User: How does a binder grip a surface where aromatic and aliphatic side chains lie among many negative charges? That is the problem at this site on a four helix bundle protein from Bacteroidota.

Target sequence: MNIDELKVRYKNWAISVILLTRKLPNEPEFKAARNQIVRSTPSTAANYRAACRGKSTPDFINKLKIVEEELDETMFWLEFIVALLPDIRTDMVPIYKEADELLSITVSSIKTARKNGK

Starting minibinder, 93 residues: MVEALYELLFQLLFEVQKKYRGRAKRPARIRLEKMIDAVALAIRRYKEKGGKEELEEIKKLLEDLKKEVEKEPELKRIVEKMIKLVEEEIAKH

Predicted structure:
């Protein structure tokens, strides 16, 4: 998987999460989840793109750590939504699976960057 | 009351996510987040059924959560506010 393909994956995933939030009921518990997801999910894709702009190795690692934490936070809210709204599970499964894969890729990229010292 | 409980629960959740940031603190954060999920589901069950039994379930989960955050004054305070709201509602039944 090359860098340009990963940028597209993070962006497409972010879009799919945002579109999913449009299906949530207008109740306080889902309004809170929507507000947090709308903040964290686009930031994930933006920080991945920023990490790829060719700054120093420490900067690359720092931005990927932000991506890791924002992915983890978004995955929490996806889990919260499914726990309270089981009917959305069919729509959620592919989105959550992609988040988990992107999280694994993010962690691996940090480990590789640390090994290469670059 | 349900709306007020959710507002306090989300204040608690946001403080947990803030205080327990990072991979090293992730196991503790996840444990607290799972307890918070259980409270959220219990509040939703009360919203649907409206019974005293559902309120007692919420109270039990909040007491467990209070024990878990006993050494975190800011978190404990939020949980105690939630327990007070639930106790006041139980007294009306």
């Amino acid at each position: 998987m090359n860098i340009d393909e990963l940028k597209v994956r993070y962006k497409n995933w972010a879009i799919s999460v945002i579109l999913l939030t449009r299906k949530l009921p207008n109740e306080p518990e889902f309004k809170a989840a929507r507000n947090q997801i709308v903040r964290s999910t686009p930031s994930t894709a933006a920080n991945y793109r920023a990490a790829c702009r060719g700054k120093s190795t420490p900067d690359f690692i720092n931005k990927l750590k932000i991506v890791e934490e924002e992915l983890d936070e978004t995955m929490f809210w996806l889990e919260f939504i499914v726990a309270l709204l089981p009917d959305i599970r069919t729509d959620m499964v592919p989105i959550y699976k992609e988040a988990d894969e992107l999280l694994s890729i993010t962690v691996s990229s940090i480990k590789t960057a640390r090994k290469n010292g670059k | 009351m349900v709306e007020a409980l959710y507002e306090l629960l989300f204040q608690l959740l946001f403080e947990v996510q803030k205080k327990y940031r990072g991979r090293a603190k992730r196991p503790a954060r996840i444990r607290l987040e799972k307890m918070i999920d259980a409270v959220a589901l219990a509040i939703r069950r009360y919203k649907e059924k409206g019974g005293k039994e559902e309120l007692e379930e919420i109270k039990k989960l909040l007491e467990d959560l209070k024990k878990e955050v006993e050494k975190e004054p800011e978190l404990k305070r939020i949980v105690e506010k939630m327990i007070k709201l639930v106790e006041e509602e139980i007294a009306k039944h």

Expert: It has to cover the oily groups while leaving the charges access to water or a partner. The starting design uses its first two helices to meet the target's Phe76, Trp77, Phe80 and Leu84, with basic side chains reaching the surrounding acids. All structures and binding changes here are computed from modelled interfaces, not measured.

User: Call the best design at each point the incumbent, beginning with this one. Does the binder's Arg26 to Glu variant bind less well than the incumbent?

Expert: Yes, it is predicted to bind far less well. Arg26, on helix 2, forms a salt bridge with the target's Asp72. The variant cannot be placed reliably, but glutamate would presumably turn that attraction into repulsion.

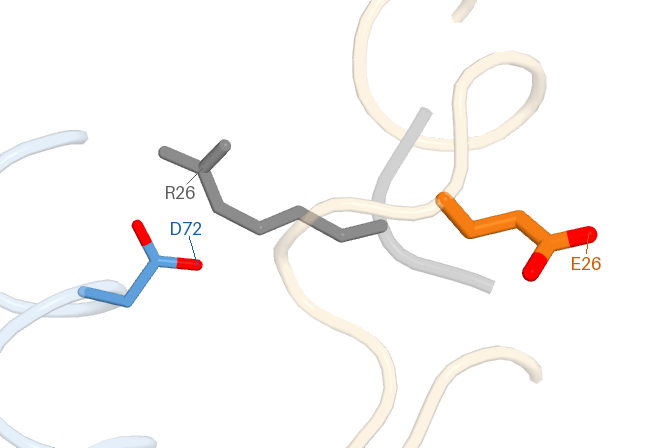
Arg26 to Glu overlaid on the earlier pose near target Asp72, with the old side chain gray, the new one orange and target residues blue. Here and below, any dashes link polar atoms that lie close in one sampled model; a bond that most other predictions lack is treated as absent in the text.

User: Does Ala40 to Ile improve recognition of the target?

Expert: No, predicted recognition worsens sharply. Ala40, on helix 2, rests against the target's Phe80 and Leu84. Isoleucine's contacts are uncertain, but its branched side chain may be too large for a space that suits a methyl group.

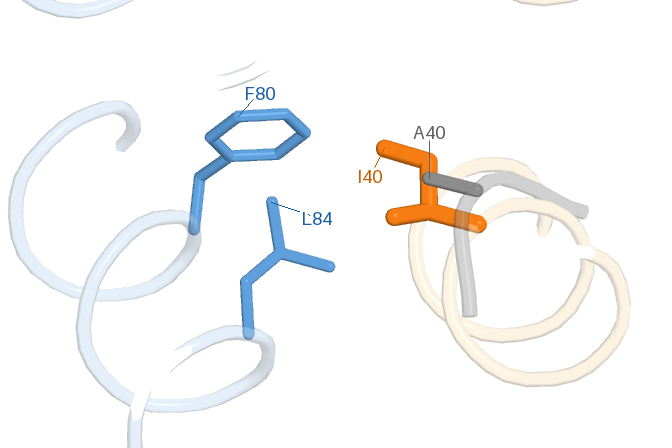
Ala40 to Ile, with target Phe80 and Leu84.

User: Is the Tyr6 to Glu version a better binder than the incumbent?

Expert: No, it is modelled as a much poorer binder. Tyr6, on helix 1, lies against the target's Glu29. No dependable arrangement emerges for the variant, though setting one acid beside another is a likely penalty.

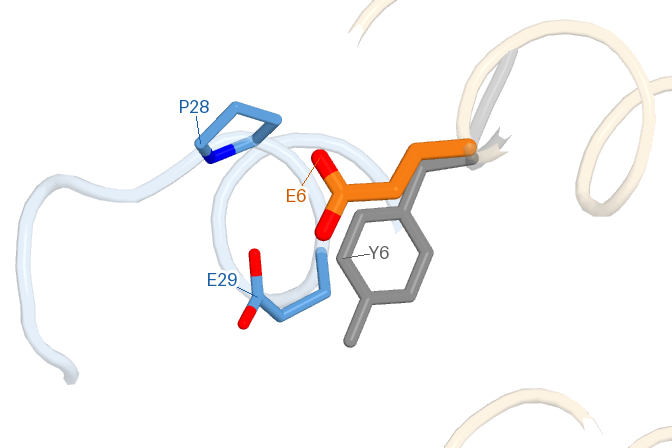
Tyr6 to Glu overlaid on the earlier pose, with target Pro28 and Glu29.

User: True or false: the Phe10 to Ile variant would outperform the incumbent.

Expert: False, it is expected to underperform. From helix 1, Phe10 spans the target's Glu29, Ala32, Trp77 and Phe80. Isoleucine is also hydrophobic but probably cannot match the ring's reach; its own placement is unresolved.

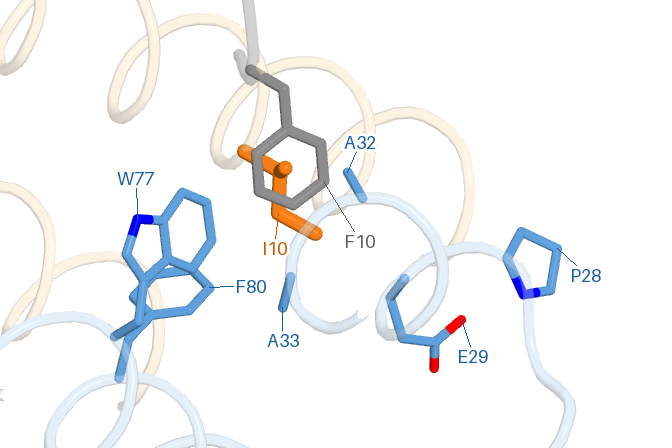
Phe10 to Ile, with target residues including Glu29, Ala32, Trp77 and Phe80.

User: Up, down, or flat: binding after Leu41 to Trp?

Expert: Far down, in the prediction. Leu41, on helix 2, makes an aliphatic contact with the target's Leu84. A bulky indole may not fit there, although the modelled complex is too uncertain to show a clash.

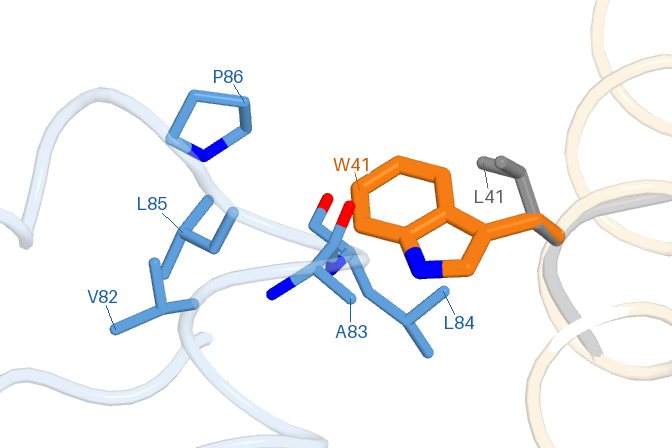
Leu41 to Trp overlaid on the earlier pose, with target Val82 through Pro86.

User: Does the Glu33 to Tyr variant bind less well than the incumbent?

Expert: Yes, computed binding is much weaker. Glu33, on helix 2, leans on the target's Phe76. An aromatic partner sounds suitable, yet the variant finds no convincing fit, perhaps because there is no room for another ring.

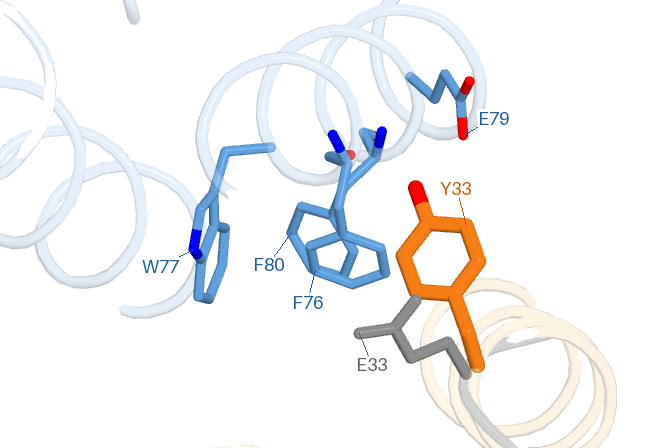
Glu33 to Tyr overlaid on the earlier pose, with target Phe76, Trp77, Glu79 and Phe80.

User: Do Arg26 to Gln and Glu33 to Arg together improve recognition?

Expert: No, predicted recognition worsens greatly. Glutamine lacks the charge that pairs with the target's Asp72, and arginine puts a long, charged side chain where the binder meets target Phe76. Either could be responsible, and the new contacts cannot be read reliably.

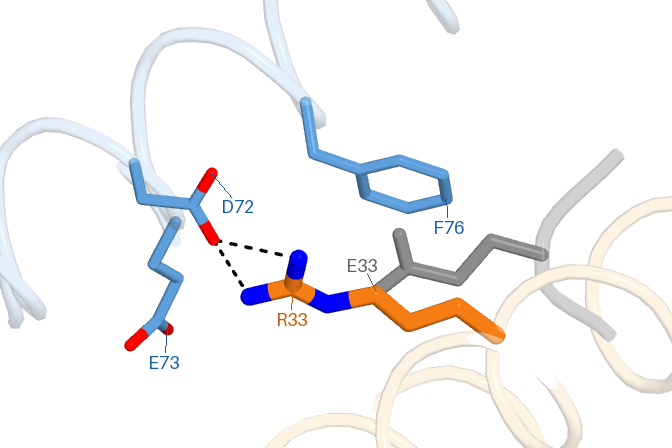
Glu33 to Arg, with target Asp72, Glu73 and Phe76.

User: Is the Phe14 to Ile version a better binder than the incumbent?

Expert: No, it is predicted to be poorer. Phe14, on helix 1, contacts the target's Gln36 and Trp77. The variant's geometry is unclear, but a flat ring plausibly covers that tryptophan better than a short, branched chain does.

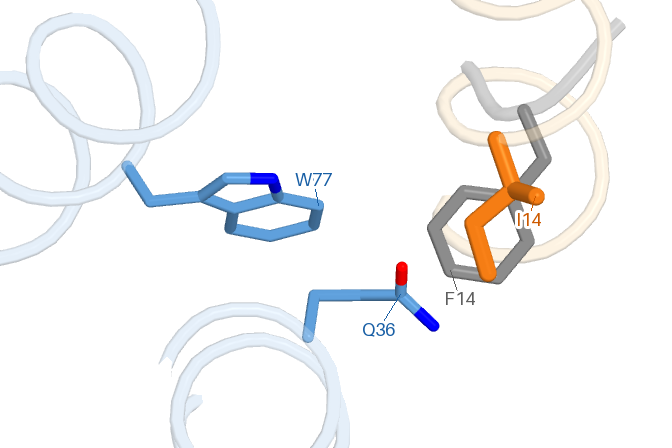
Phe14 to Ile, with target Gln36 and Trp77.

User: True or false: combining Leu13 to Trp with Arg26 to His would outperform the incumbent.

Expert: False, it is expected to underperform badly. Leu13, on helix 1, nestles against the target's Phe76 and Trp77, where tryptophan may be too big. Histidine, short and mostly neutral, is unlikely to keep the salt bridge to target Asp72. The variant has no trustworthy placement, and the two effects cannot be separated. The starting design is still the incumbent.

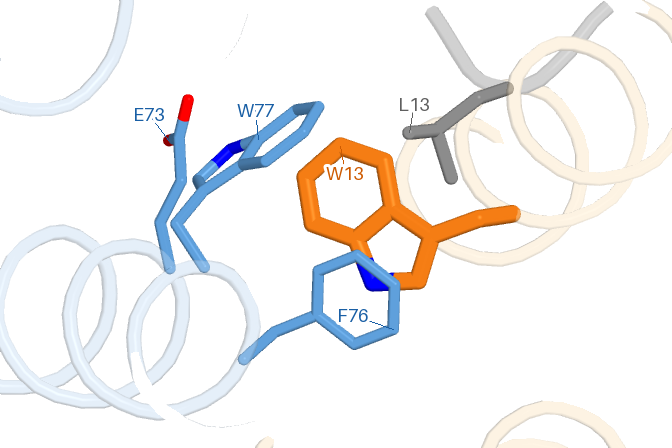
Leu13 to Trp, with target Glu73, Phe76 and Trp77.

User: Up, down, or flat: binding after Glu33 to Ala?

Expert: Up, by a large predicted margin, making this the new incumbent. Glutamate contacts the target's Phe76, whereas alanine has no consistent partner. Elsewhere, binder Tyr6, Leu13 and Gln17 gain contacts with target Pro28, Phe80 and Glu73, respectively. Binder Phe10 loses target Trp77, and salt bridges to target Glu68 and Glu27 disappear. Given the tyrosine result, the likely benefit is that a small, uncharged residue lets the surfaces settle together.

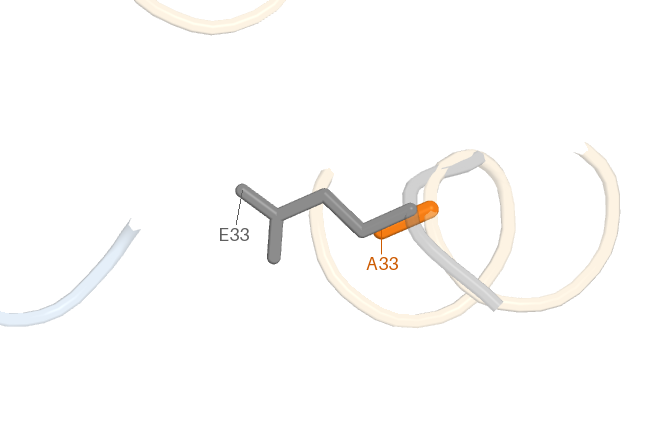
Glu33 to Ala, with no target residue near enough to draw.

User: Does the Gly22 to Asn variant bind less well than this incumbent?

Expert: No, it is predicted to bind about as well, and glycine stays. This loop residue only grazes the target's Asp72, and asparagine makes no lasting contact. Binder Leu9 picks up target Phe80 and binder Gln17 hydrogen bonds to target Asp72, without evident benefit.

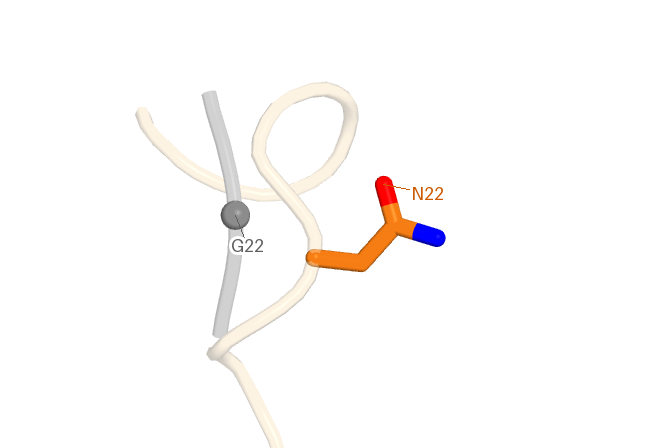
Gly22 to Asn, with no target residue near enough to draw.

User: Do Leu13 to Pro and Gln17 to Tyr together improve recognition?

Expert: No, modelled recognition is far worse. Both helix 1 positions keep their target partners: Phe76, Trp77 and Phe80 for position 13, and Glu73 and Phe76 for position 17. Other contacts come and go without explaining the drop. Proline lacks a backbone amide hydrogen and may destabilize the helix, but the bulkier tyrosine could also contribute.

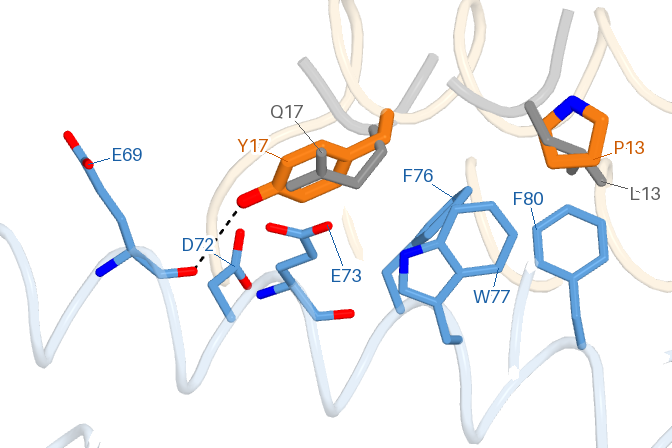
Leu13 to Pro and Gln17 to Tyr, with target residues including Glu73, Phe76, Trp77 and Phe80.

User: Is the Tyr6 to Asn version a better binder than the incumbent?

Expert: No, they are predicted to be on par, so tyrosine stays. Its ring lies against the target's Pro28 and Glu29, while asparagine just brushes that proline, with gains and losses elsewhere. This suggests that glutamate's problem here is its charge more than the missing ring, although that variant has a different background.

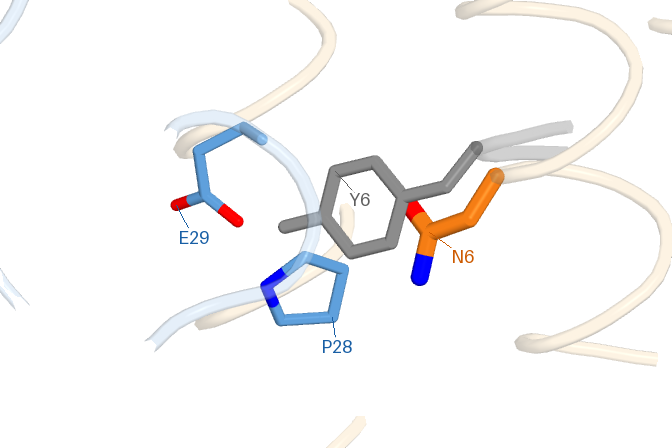
Tyr6 to Asn, with target Pro28 and Glu29.

User: True or false: Lys34 to Glu with Ile36 to Met would outperform the incumbent.

Expert: True, it is predicted to outperform it, and both mutations carry forward. Neither original helix 2 residue consistently touches the target. Glu34 does not either, while flexible Met36 skims the target's Phe76 and Phe80. Binder Phe14, Ile30 and Ala33 gain target Ala32, Glu79 and Phe80, respectively, as other contacts lapse, including binder Ala40 with target Leu84. Adjusted packing may account for the gain, but neither mutation can be credited alone.

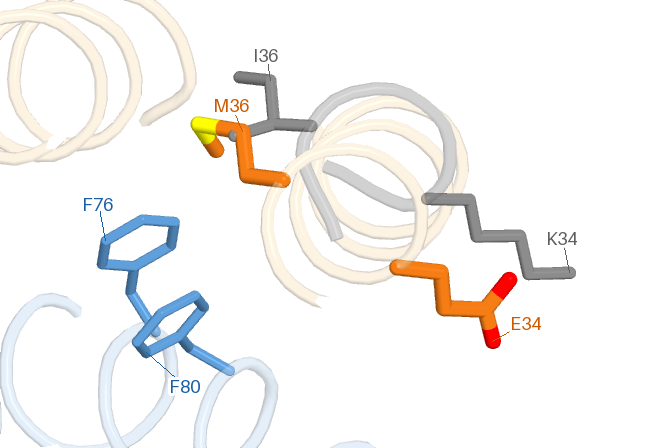
Lys34 to Glu and Ile36 to Met, with target Phe76 and Phe80.

User: Up, down, or flat: binding after Arg21 to Met?

Expert: Down, as computed. Arg21, in the loop, forms a salt bridge with the target's Glu69. Methionine still touches that residue but cannot pair with its charge. That is the probable cost, though contacts also shift elsewhere.

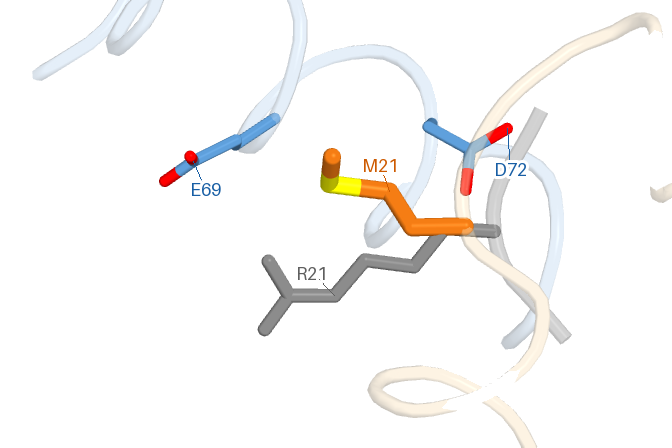
Arg21 to Met, with target Glu69 and Asp72.

User: Does the Asp37 to Glu variant bind less well than the incumbent?

Expert: Yes, it is predicted to bind less well. Either acid at this helix 2 position sits against the target's Phe80, Ala83 and Leu84, so the contacts alone give no explanation. A longer charged side chain may be harder to accommodate on this nonpolar patch.

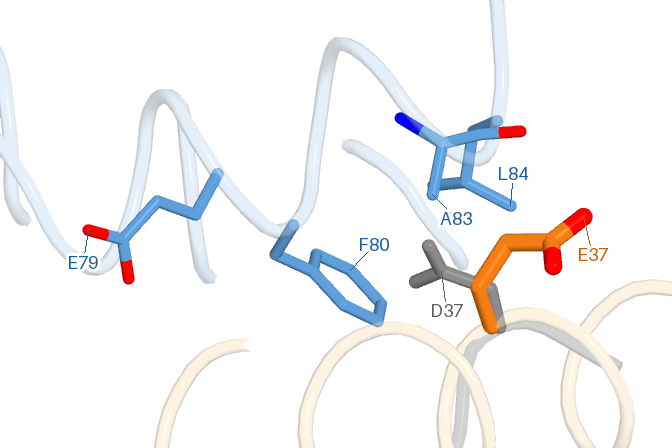
Asp37 to Glu, with target Glu79, Phe80, Ala83 and Leu84.

User: Does Asp37 to Ala improve recognition?

Expert: Yes, predicted recognition improves greatly, and this variant becomes the incumbent. Alanine keeps the contacts with the target's Phe80, Ala83 and Leu84, probably without the cost of stripping water from a carboxylate. Binder Ala33 gains target Glu79 and binder Met36 settles onto target Phe76, while binder Phe14 loses target Ala32.

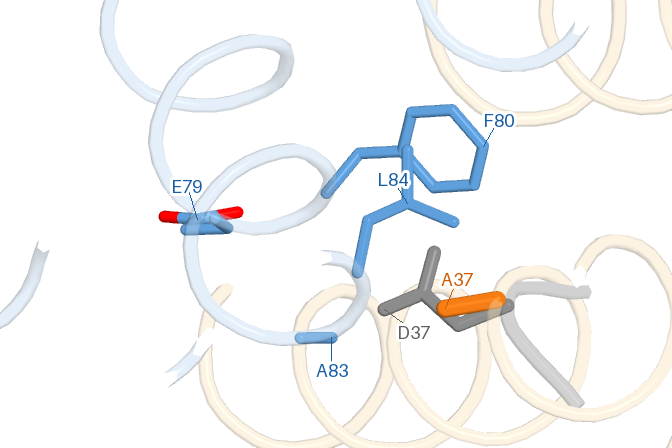
Asp37 to Ala, with target Glu79, Phe80, Ala83 and Leu84.

User: Is the Glu34 to Asp version a better binder than the incumbent?

Expert: No, they are modelled as roughly equal, and glutamate stays. Both acids only graze the target's Ala83 from helix 2, so their length seems to matter little.

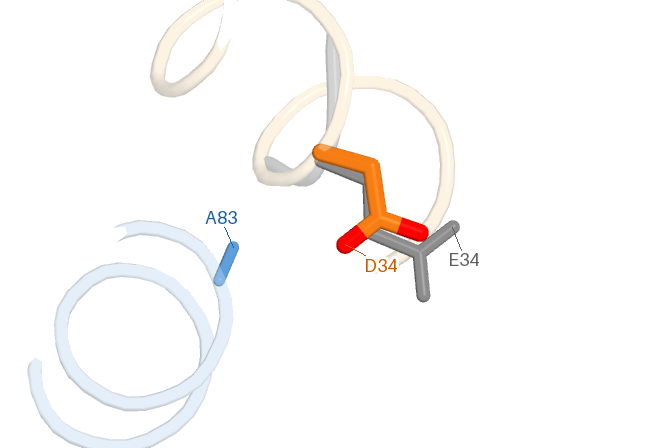
Glu34 to Asp, with target Ala83.

User: True or false: the Arg44 to His variant would outperform the incumbent.

Expert: False, the two are expected to tie, and arginine stays. Arg44, on helix 2, forms salt bridges with the target's Glu27 and Glu29. Histidine touches both without those bridges, suggesting that they add little, perhaps because water competes for the charges.

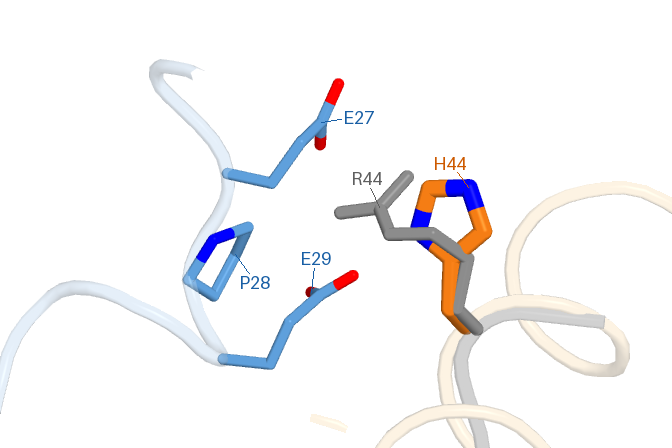
Arg44 to His, with target Glu27, Pro28 and Glu29.

User: Which design is best overall?

Expert: The best carries Glu33 to Ala, Lys34 to Glu, Ile36 to Met and Asp37 to Ala. It is predicted to bind far better than the start, with a confidently modelled interface.

Final sequence: MVEALYELLFQLLFEVQKKYRGRAKRPARIRLAEMMAAVALAIRRYKEKGGKEELEEIKKLLEDLKKEVEKEPELKRIVEKMIKLVEEEIAKH

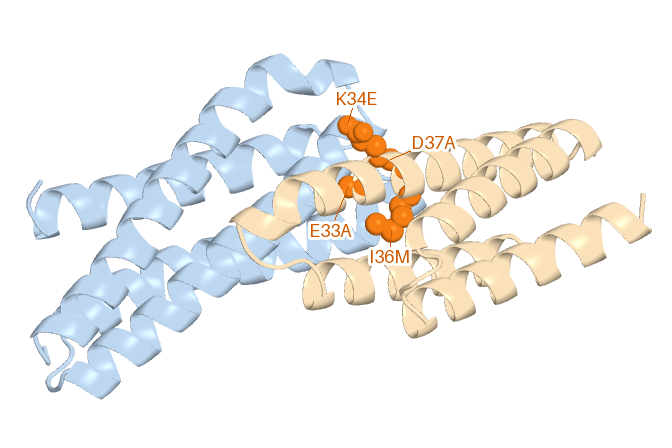
The whole final complex, with the target pale blue, the binder pale orange and side chains that differ from the start as orange spheres.

User: What does this target want from a binder?

Expert: The predictions favor a closely fitting hydrophobic center. On binder helix 1, that means aromatic Phe10 and Phe14, the first against target Ala32 and the second against target Gln36 and Trp77. Binder Leu13 covers target Phe76, Trp77 and Phe80, though no variant changes it alone. On helix 2, they favor small, uncharged alanines at positions 33 and 37 over target Phe80, alanine rather than isoleucine at 40, and leucine rather than tryptophan at 41, beside target Leu84. Binder Met36 and Glu34 are supported only as a pair.

Around that center, they favor positive charge at particular places. Binder Arg21 does better than methionine and Arg26 far better than glutamate, although their partners shift: in the final model Arg26 pairs with target Asp100, and Arg21 is no longer a main contact. Binder positions 22, 34 and 44 tolerate the substitutions tried, and position 6 accepts a neutral amide.

The predictions argue against acids at binder positions 6, 26, 33 and 37, extra bulk at 33, 40 and 41, trading the rings at 10 and 14 for isoleucine, and probably proline within helix 1.